# Side-chain requirements of a minibinder against Syd

The target was the Syd protein from Bacillales.

Target sequence: MSTFHGNPSKKKDFYDFKTMEEDLGIRFHPSVIEYFNSYWFADLDGFINDHYIKLESVLPKADIESYSNTLRGYKNNHNNKLENIPLGIEGNGLIVVVDNEDGSVKLEDFERNTFEVISESIEQLITTLRLKR

Starting minibinder, 94 residues: SSAREEIREAARRLRRLLRSDDLTDEEKEPVAKELKRFTRAVRRFGREEGEEDLKLEVIKLYMDFLMMKFFKSGDPNVFSKLRVIIDVRVRVVN

Predicted structure:
Amino acid sequence: MSTFHGNPSKKKDFYDFKTMEEDLGIRFHPSVIEYFNSYWFADLDGFINDHYIKLESVLPKADIESYSNTLRGYKNNHNNKLENIPLGIEGNGLIVVVDNEDGSVKLEDFERNTFEVISESIEQLITTLRLKR
Amino acid sequence: SSAREEIREAARRLRRLLRSDDLTDEEKEPVAKELKRFTRAVRRFGREEGEEDLKLEVIKLYMDFLMMKFFKSGDPNVFSKLRVIIDVRVRVVN
């Protein structure tokens, strides 16, 4: 078994979100875990229709702990539930979220408590951003 | 153009102001004033051909601030407070 990963391709890091799920009292939709375990997400922003969005990337362990704090704060502002998982932001102050039940991507207007579906999945969203950028 | 230079100077000042760790009530008014001035300048040039790169620069600067503030705490009220202070209508113009 070789541990040599000095090639230009970055080694794929896999994070075990089990502790975070237990602490938050939820199960992440599988697409959320897949998103955060992909190193090709490092710099992902672009237009979806007329909305400019920027997605949060997950870096090594320190960023995982920071994201746990983000999720606690978000949960505290959503009746102690994580029905949606924040992934990023939109240029006019909307929040890019994933529906934790069906994996669709939505723009949340927190002030108005409304949601607009902008993609069927994170994978479709990323495909769209890569083709247009 | 002097308008592009004015916008870039305002963006530099805004970026300096926005690198504070948190916004206190005393810091909100200076930030809101600079954001309003910045937005007004962008709107004045928003209809001109060739300003798409400046519009995107404005969006990216503001989004870096929002990203930092939101993901630091997970508090979505950051967006509500800032949206009330400014009216940033930068959308796709392609």

Every structure and outcome described here was computed, and none rests on a binding measurement.

## The fourth helix and the loop before it

The first variant, K72G, removed a lysine side chain from the loop between the binder's third and fourth helices, where Lys72 had only grazed target Asn69. The substitution was computed to be strongly unfavorable. No binding arrangement could be assigned with confidence, and the loss of so marginal a contact did not explain an effect of this size. The starting sequence remained the working design, the best so far and the basis for the next variant.

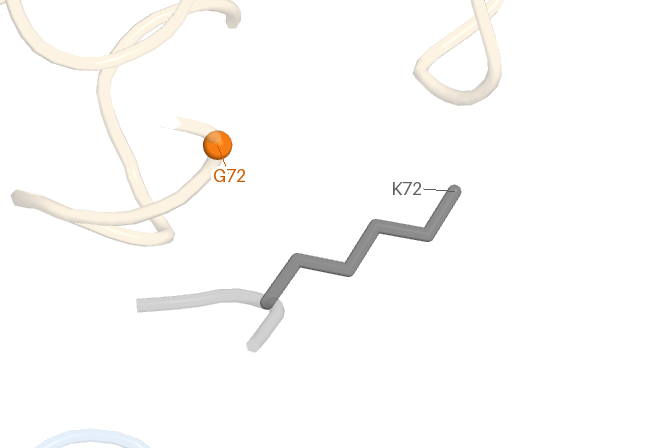
K72G laid onto the earlier design's pose, with the old side chain in gray and the new residue in orange; target residues, blue in close-ups, are too distant to be drawn here. Here and below, any dashes link polar atoms that lie close in one sampled model; a bond that most other predictions lack is treated as absent in the text.

V90S exchanged a small hydrophobic side chain for a polar one in the fourth helix, at a position where Val90 had made no consistent contact with the target. Predicted binding was essentially unchanged, and the substitution was not kept. Ser90 brushed target Asn92, while elsewhere binder Arg83 gained a salt bridge to target Glu111 and binder Ile59 lost its packing against target Tyr52. Position 90 probably lay too far toward the edge of the interface for this change in polarity to matter.

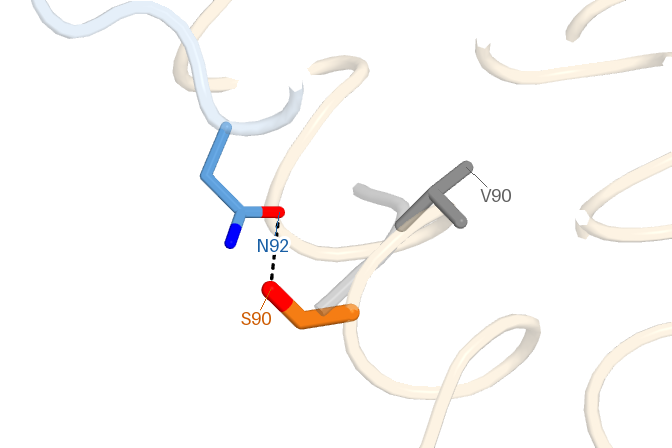
V90S beside target Asn92, with the old binder laid onto the new pose.

In the loop, binder Asn77 had formed a hydrogen bond with the target residue of the same name and number, Asn77. Its replacement in N77E gave a poorer predicted binder, for which no reliable complex emerged. An asparagine side chain can both donate and accept hydrogen bonds, whereas the longer, negatively charged glutamate can normally only accept them, so the pairing with the target amide may have been disrupted.

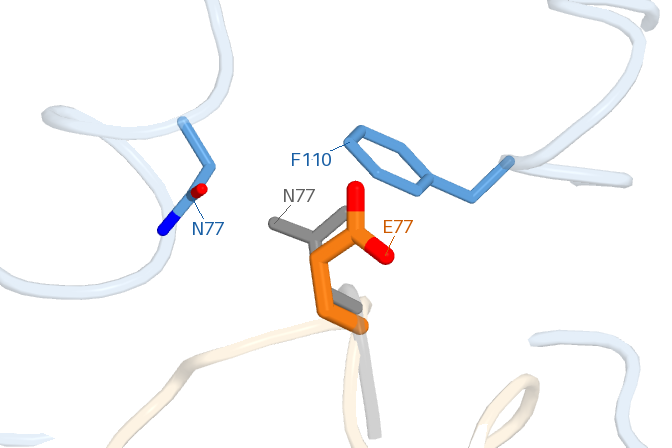
N77E in the binder, shown with target Asn77 and Phe110.

The variant I59T + F79R made two hydrophobic positions polar. Ile59, in the third helix, had rested against target Tyr52, and Phe79, in the fourth, against target Gly93 and Ile95. The modelled interface deteriorated sharply, leaving the placement of the binder uncertain. Threonine offers an aromatic ring less nonpolar surface than isoleucine does, and a charged arginine is an unlikely partner for a glycine and isoleucine patch. Either change could have been responsible.

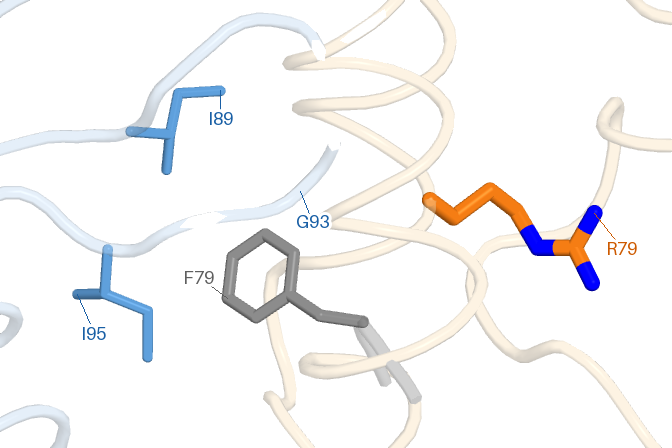
F79R from I59T + F79R, laid onto the earlier design's pose, with target Ile89, Gly93 and Ile95.

D75I + F79R combined the same replacement of Phe79 with a change at loop residue Asp75, which had made only glancing contact with target Asn77. The result was a large predicted loss, again without a dependable bound structure. Since both variants contained F79R, the simplest inference was that arginine suited the nonpolar surface around target Ile95 poorly. It was never tested alone, however, and its partner substitutions may have contributed.

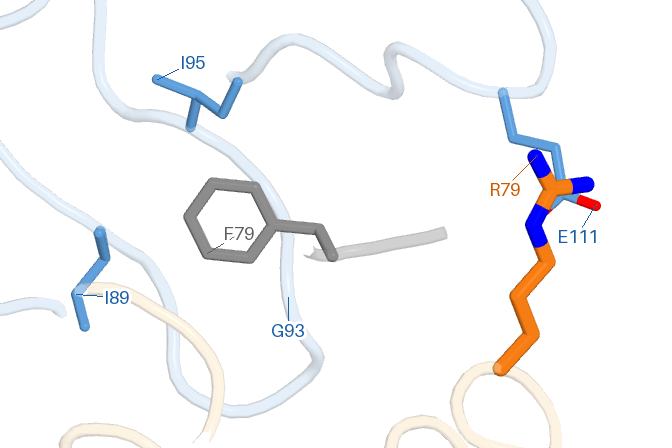
F79R from D75I + F79R, laid onto the earlier design's pose, with target Ile89, Gly93, Ile95 and Glu111.

## The adjoining faces of the third and fourth helices

Y62H + M63F altered consecutive residues of the third helix. Tyr62 had scarcely reached target Gly91, but Met63 had lain across two stretches of the target, contacting Tyr52, Ile53 and Lys54 in one and Ile89, Glu90 and Gly91 in the other. The pair was computed to be unfavorable, and the new contacts could not be established. A rigid phenyl ring may have fitted badly where the flexible methionine had adapted to both stretches, although an effect of the smaller, more polar histidine could not be excluded.

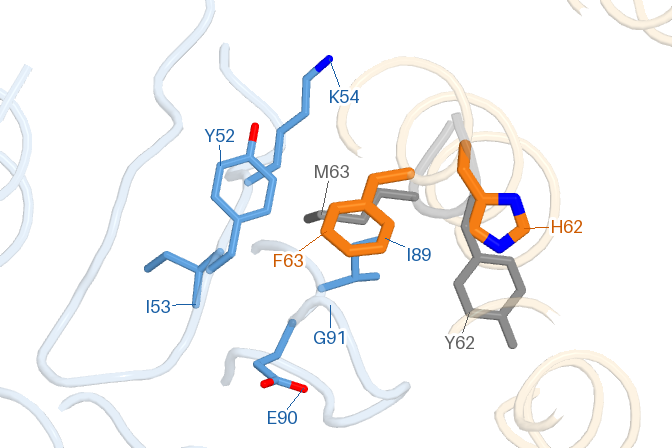
Y62H + M63F with target Tyr52, Ile53, Lys54, Ile89, Glu90 and Gly91.

Farther along that helix, L66M + F70L changed Leu66, which had packed against target Ile89, and Phe70, which had sat among target Tyr74, Pro86 and Ile95. This variant was a much poorer predicted binder and had no well-defined position on the target. Both replacements were hydrophobic, which suggested that shape mattered here as well as nonpolar character. Leucine lacks the broad, flat face of phenylalanine, and methionine is more flexible than the branched leucine it replaced.

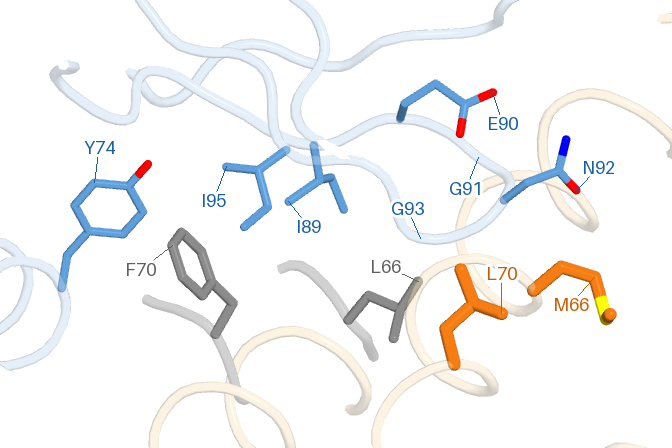
L66M + F70L laid onto the earlier design's pose, with target residues including Tyr74, Ile89 and Ile95.

S80Y placed a large aromatic residue in the fourth helix, where Ser80 had lightly touched target Glu111. The computed effect was neutral. Tyr80 packed against target Phe110 and Glu111, and binder Arg83 formed a salt bridge with that glutamate, but binder Ile59 and Val92 lost their respective contacts with target Tyr52 and Phe47. Gains on one side of the site seemed to be offset on the other, and the working design stayed as it was.

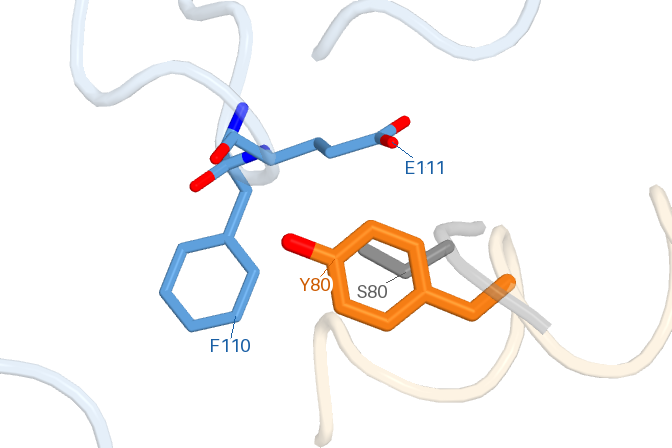
S80Y with target Phe110 and Glu111.

R89A shortened another residue of the fourth helix, Arg89, which had been in marginal contact with target Asn92. The modelled interface improved greatly, and this variant became the working design. Ala89 made no persistent contact itself, but the binder shifted on the target. In its second helix, Lys36 gained a salt bridge to target Glu111 and Arg43 a hydrogen bond to target Asn92, while Tyr62 of the third helix settled against target Gly93. In exchange, binder Leu56 and Ile59 left target Tyr52, and binder Phe71 lost a backbone hydrogen bond to target Thr70. The benefit therefore appeared to be indirect: removing a long, charged side chain may have let the helices approach the target loop around Asn92 more favorably.

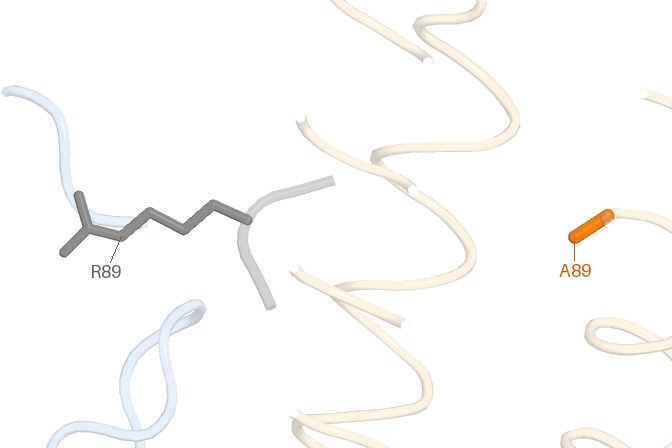
R89A with the old binder laid onto the new pose; no target residue is near enough to be drawn.

## The third helix across the target's strands

With Ala89 in place, K60D + D64Y changed two charged residues of the third helix. Lys60 had lain against target Tyr52, and Asp64 had formed a salt bridge with target Lys54. A large predicted loss followed, and the complex could no longer be modelled reliably. Aspartate lacks the long aliphatic stem that lysine can lay along an aromatic ring, and tyrosine cannot supply a negative charge to the target lysine, so each substitution plausibly removed a useful interaction.

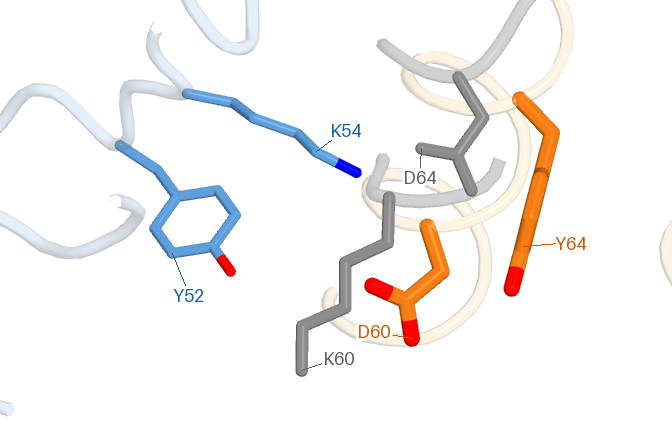
K60D + D64Y laid onto the earlier design's pose, with target Tyr52 and Lys54.

In the working design, Leu66 contacted target Ile89 and Gly93, and loop residue Ser73 was hydrogen-bonded to target Glu56. Changing both, in L66A + S73T, was computed to be highly unfavorable, with no trustworthy bound arrangement. Alanine was probably too short to cover the target isoleucine. Threonine retained a hydroxyl group, but its extra methyl might have disturbed the loop, and the two effects could not be separated.

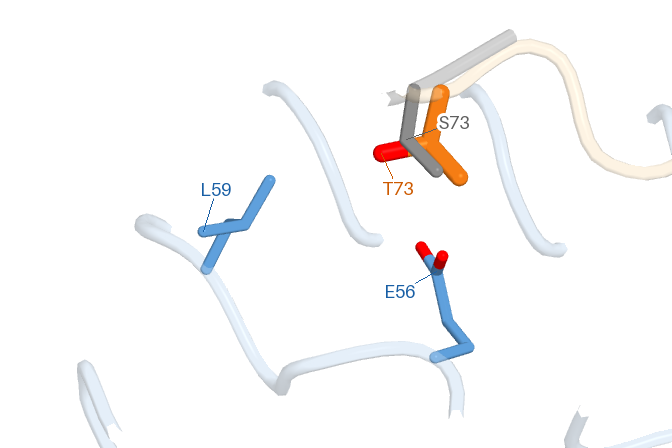
S73T from L66A + S73T, laid onto the earlier design's pose, with target Glu56 and Leu59.

R43Q + F70E replaced Arg43, the hydrogen-bond partner of target Asn92, together with Phe70. The latter by now packed against target Thr70, Tyr74, Pro86 and Ile95 and made a backbone hydrogen bond to that threonine. The modelled interface deteriorated severely, and its geometry was left unresolved. Placing a carboxylate in a largely nonpolar pocket would carry a high desolvation cost, making Glu70 a likely cause, though the shorter Gln43 may also have failed to reach its partner.

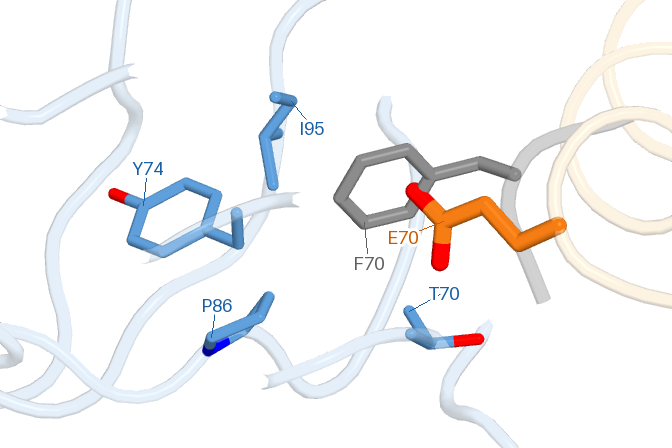
F70E from R43Q + F70E, laid onto the earlier design's pose, with target Thr70, Tyr74, Pro86 and Ile95.

The single substitution M63V put a short, branched side chain in place of Met63, which still spanned target Tyr52 to Lys54 and Ile89 to Gly91. It produced a far poorer predicted binder, and the working design was retained. No convincing placement was found for the variant. The shorter reach of valine may have played a part in this particular sequence, but there were no new contacts from which to establish a cause.

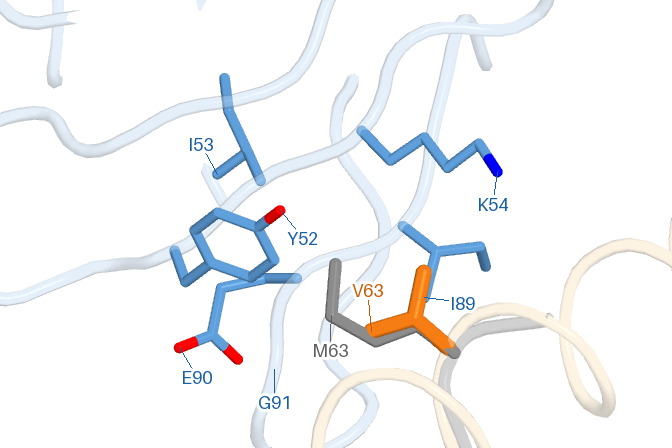
M63V laid onto the earlier design's pose, with target Tyr52, Ile53, Lys54, Ile89, Glu90 and Gly91.

M67N + F70Y added polar groups at two positions of the third helix. Met67 had contacted target Lys54, Glu56 and Ile89, and Phe70 had occupied the pocket lined by target Tyr74, Pro86 and Ile95. The predicted loss was large, and the mode of binding became uncertain. Asparagine would probably cover target Ile89 less well than methionine, while the tyrosine hydroxyl might have lacked room or a partner in the pocket. This pairing could not show whether tyrosine alone was tolerable.

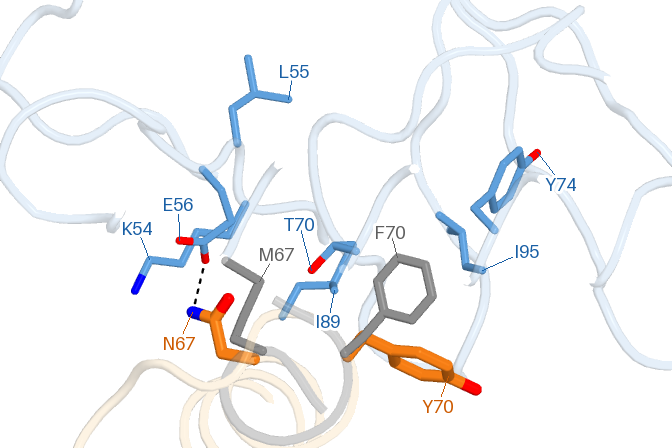
M67N + F70Y with target Lys54, Leu55, Glu56, Thr70, Tyr74, Ile89 and Ile95.

M63V + K72G joined two substitutions already tried separately. Met63 had bridged the target stretches around Tyr52 and Ile89, and Lys72 at this stage only skimmed target Ser66. The combination was computed to be strongly favorable and was carried forward, along with R89A, as the working design. Val63 kept contact with target Tyr52, Lys54, Ile89 and Gly91 but not Ile53 or Glu90, and Gly72 stayed just within reach of target Ser66. New packing appeared between binder Leu56 and target Phe47, binder Ile59 and target Tyr52, and binder Phe70 and target Ile89.

A smaller residue at position 63 may have allowed the helix to seat more fully only when glycine also loosened the loop at its end. This remained conjecture, because the contacts did not explain why each substitution had been so unfavorable alone. K72G had, moreover, been tested singly only before R89A was adopted.

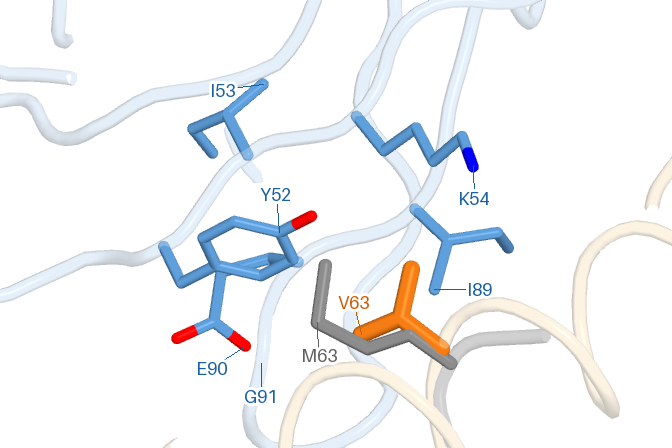
M63V from M63V + K72G, with target Tyr52, Ile53, Lys54, Ile89, Glu90 and Gly91.

## Aromatic contacts and the periphery

L66I + F71P changed Leu66, which lay on target Ile89, and Phe71 at the end of the third helix. Phe71 had been surrounded by target Glu56, Tyr67, Thr70 and the strand from Pro86 to Ile89, with a backbone hydrogen bond to target Ser66. The modelled interface deteriorated drastically, and no credible complex remained. Proline could not replace the aromatic surface and would tend to distort the helix, which offered the readiest explanation, although the altered branching of Ile66 may have added to it.

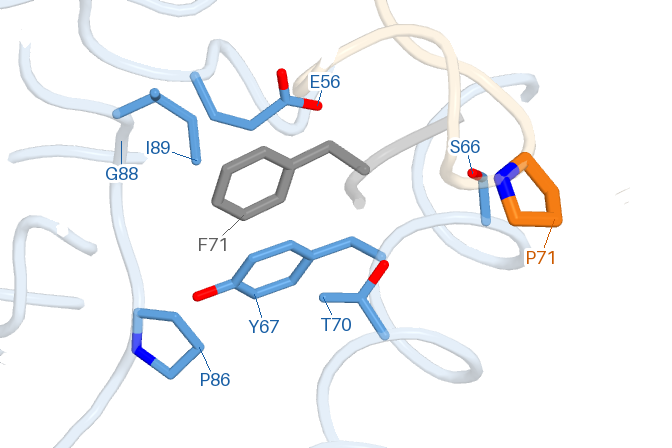
F71P from L66I + F71P, laid onto the earlier design's pose, with target Glu56, Ser66, Tyr67, Thr70, Pro86, Gly88 and Ile89.

G46A + R91E modified Gly46 in the second helix and Arg91 in the fourth, neither of which had a stable target contact in the working design. There was no appreciable predicted gain or loss, and the pair was not adopted. Neither new residue engaged the target, and the only added contact was between binder Met67 and target Gly88. Even a charge reversal was tolerated in this pair, presumably because both positions lay outside the binding surface.

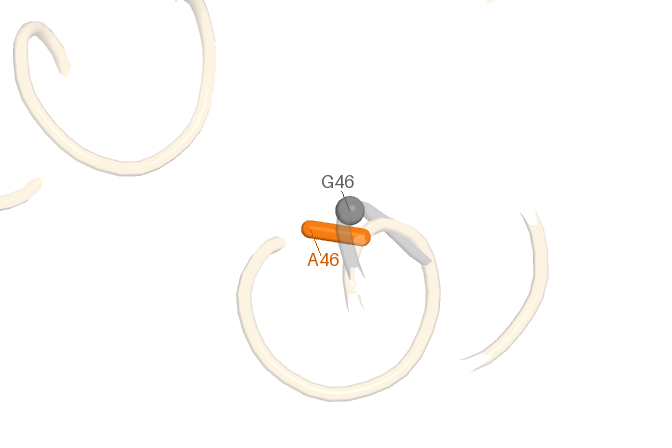
G46A from G46A + R91E, with no target residue close enough to be drawn.

Y62N substituted a small amide for the ring of Tyr62, which had rested on target Asn92 and Gly93. The variant was a much poorer predicted binder than the working design. Asn62 formed a hydrogen bond to the backbone of target Gly91, but the earlier packing was gone. Glycine leaves the backbone of a loop exposed to a flat ring, and a hydrogen bond made in competition with water apparently could not compensate for losing that coverage.

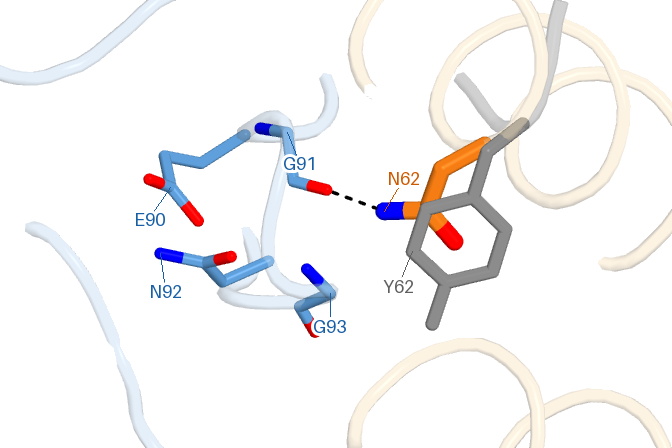
Y62N with target Glu90, Gly91, Asn92 and Gly93.

## What the Syd surface asks of a binder

The best design overall carried M63V + K72G + R89A. It was a far better predicted binder than the starting sequence, and its interface was modelled with confidence.

Final sequence: SSAREEIREAARRLRRLLRSDDLTDEEKEPVAKELKRFTRAVRRFGREEGEEDLKLEVIKLYVDFLMMKFFGSGDPNVFSKLRVIIDVAVRVVN

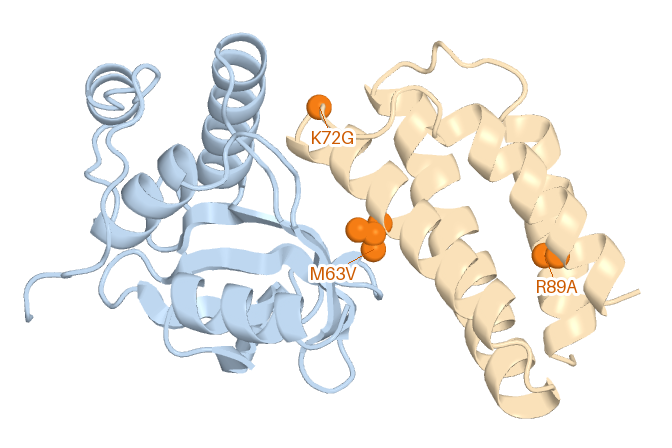
The whole final complex, with the target in pale blue, the binder in pale orange and the side chains that differ from the start as orange spheres.

The predictions favored a binder whose third helix laid a hydrophobic face across the target's strands. Binder Val63, Leu66, Met67, Phe70 and Phe71 converged on target Ile89, with the two phenylalanines also reaching the target helix that bears Tyr67, Thr70 and Tyr74. At the other end, binder Leu56, Ile59 and Lys60 supplied aliphatic surface to target Phe47 and Tyr52. An aromatic ring at binder position 62, over target Asn92 and Gly93, had the support of a single substitution, whereas most other preferences were inferred from pairs. Around this core, the favored design matched binder Asp64 with target Lys54, binder Lys36 with target Glu111, and the hydroxyl of binder Ser73 with target Glu56.

The same predictions disfavored variants that brought charged or polar groups to binder positions 67, 70 or 79, alanine to 66, proline to 71 or glutamate to 77, or that replaced Lys60 and Asp64 together. Peripheral changes at positions 46, 80, 90 and 91 offered no clear advantage. The predicted gains came from smaller side chains that accompanied new contacts elsewhere: alanine at 89, and valine at 63 with glycine at 72, the latter two favored only in combination.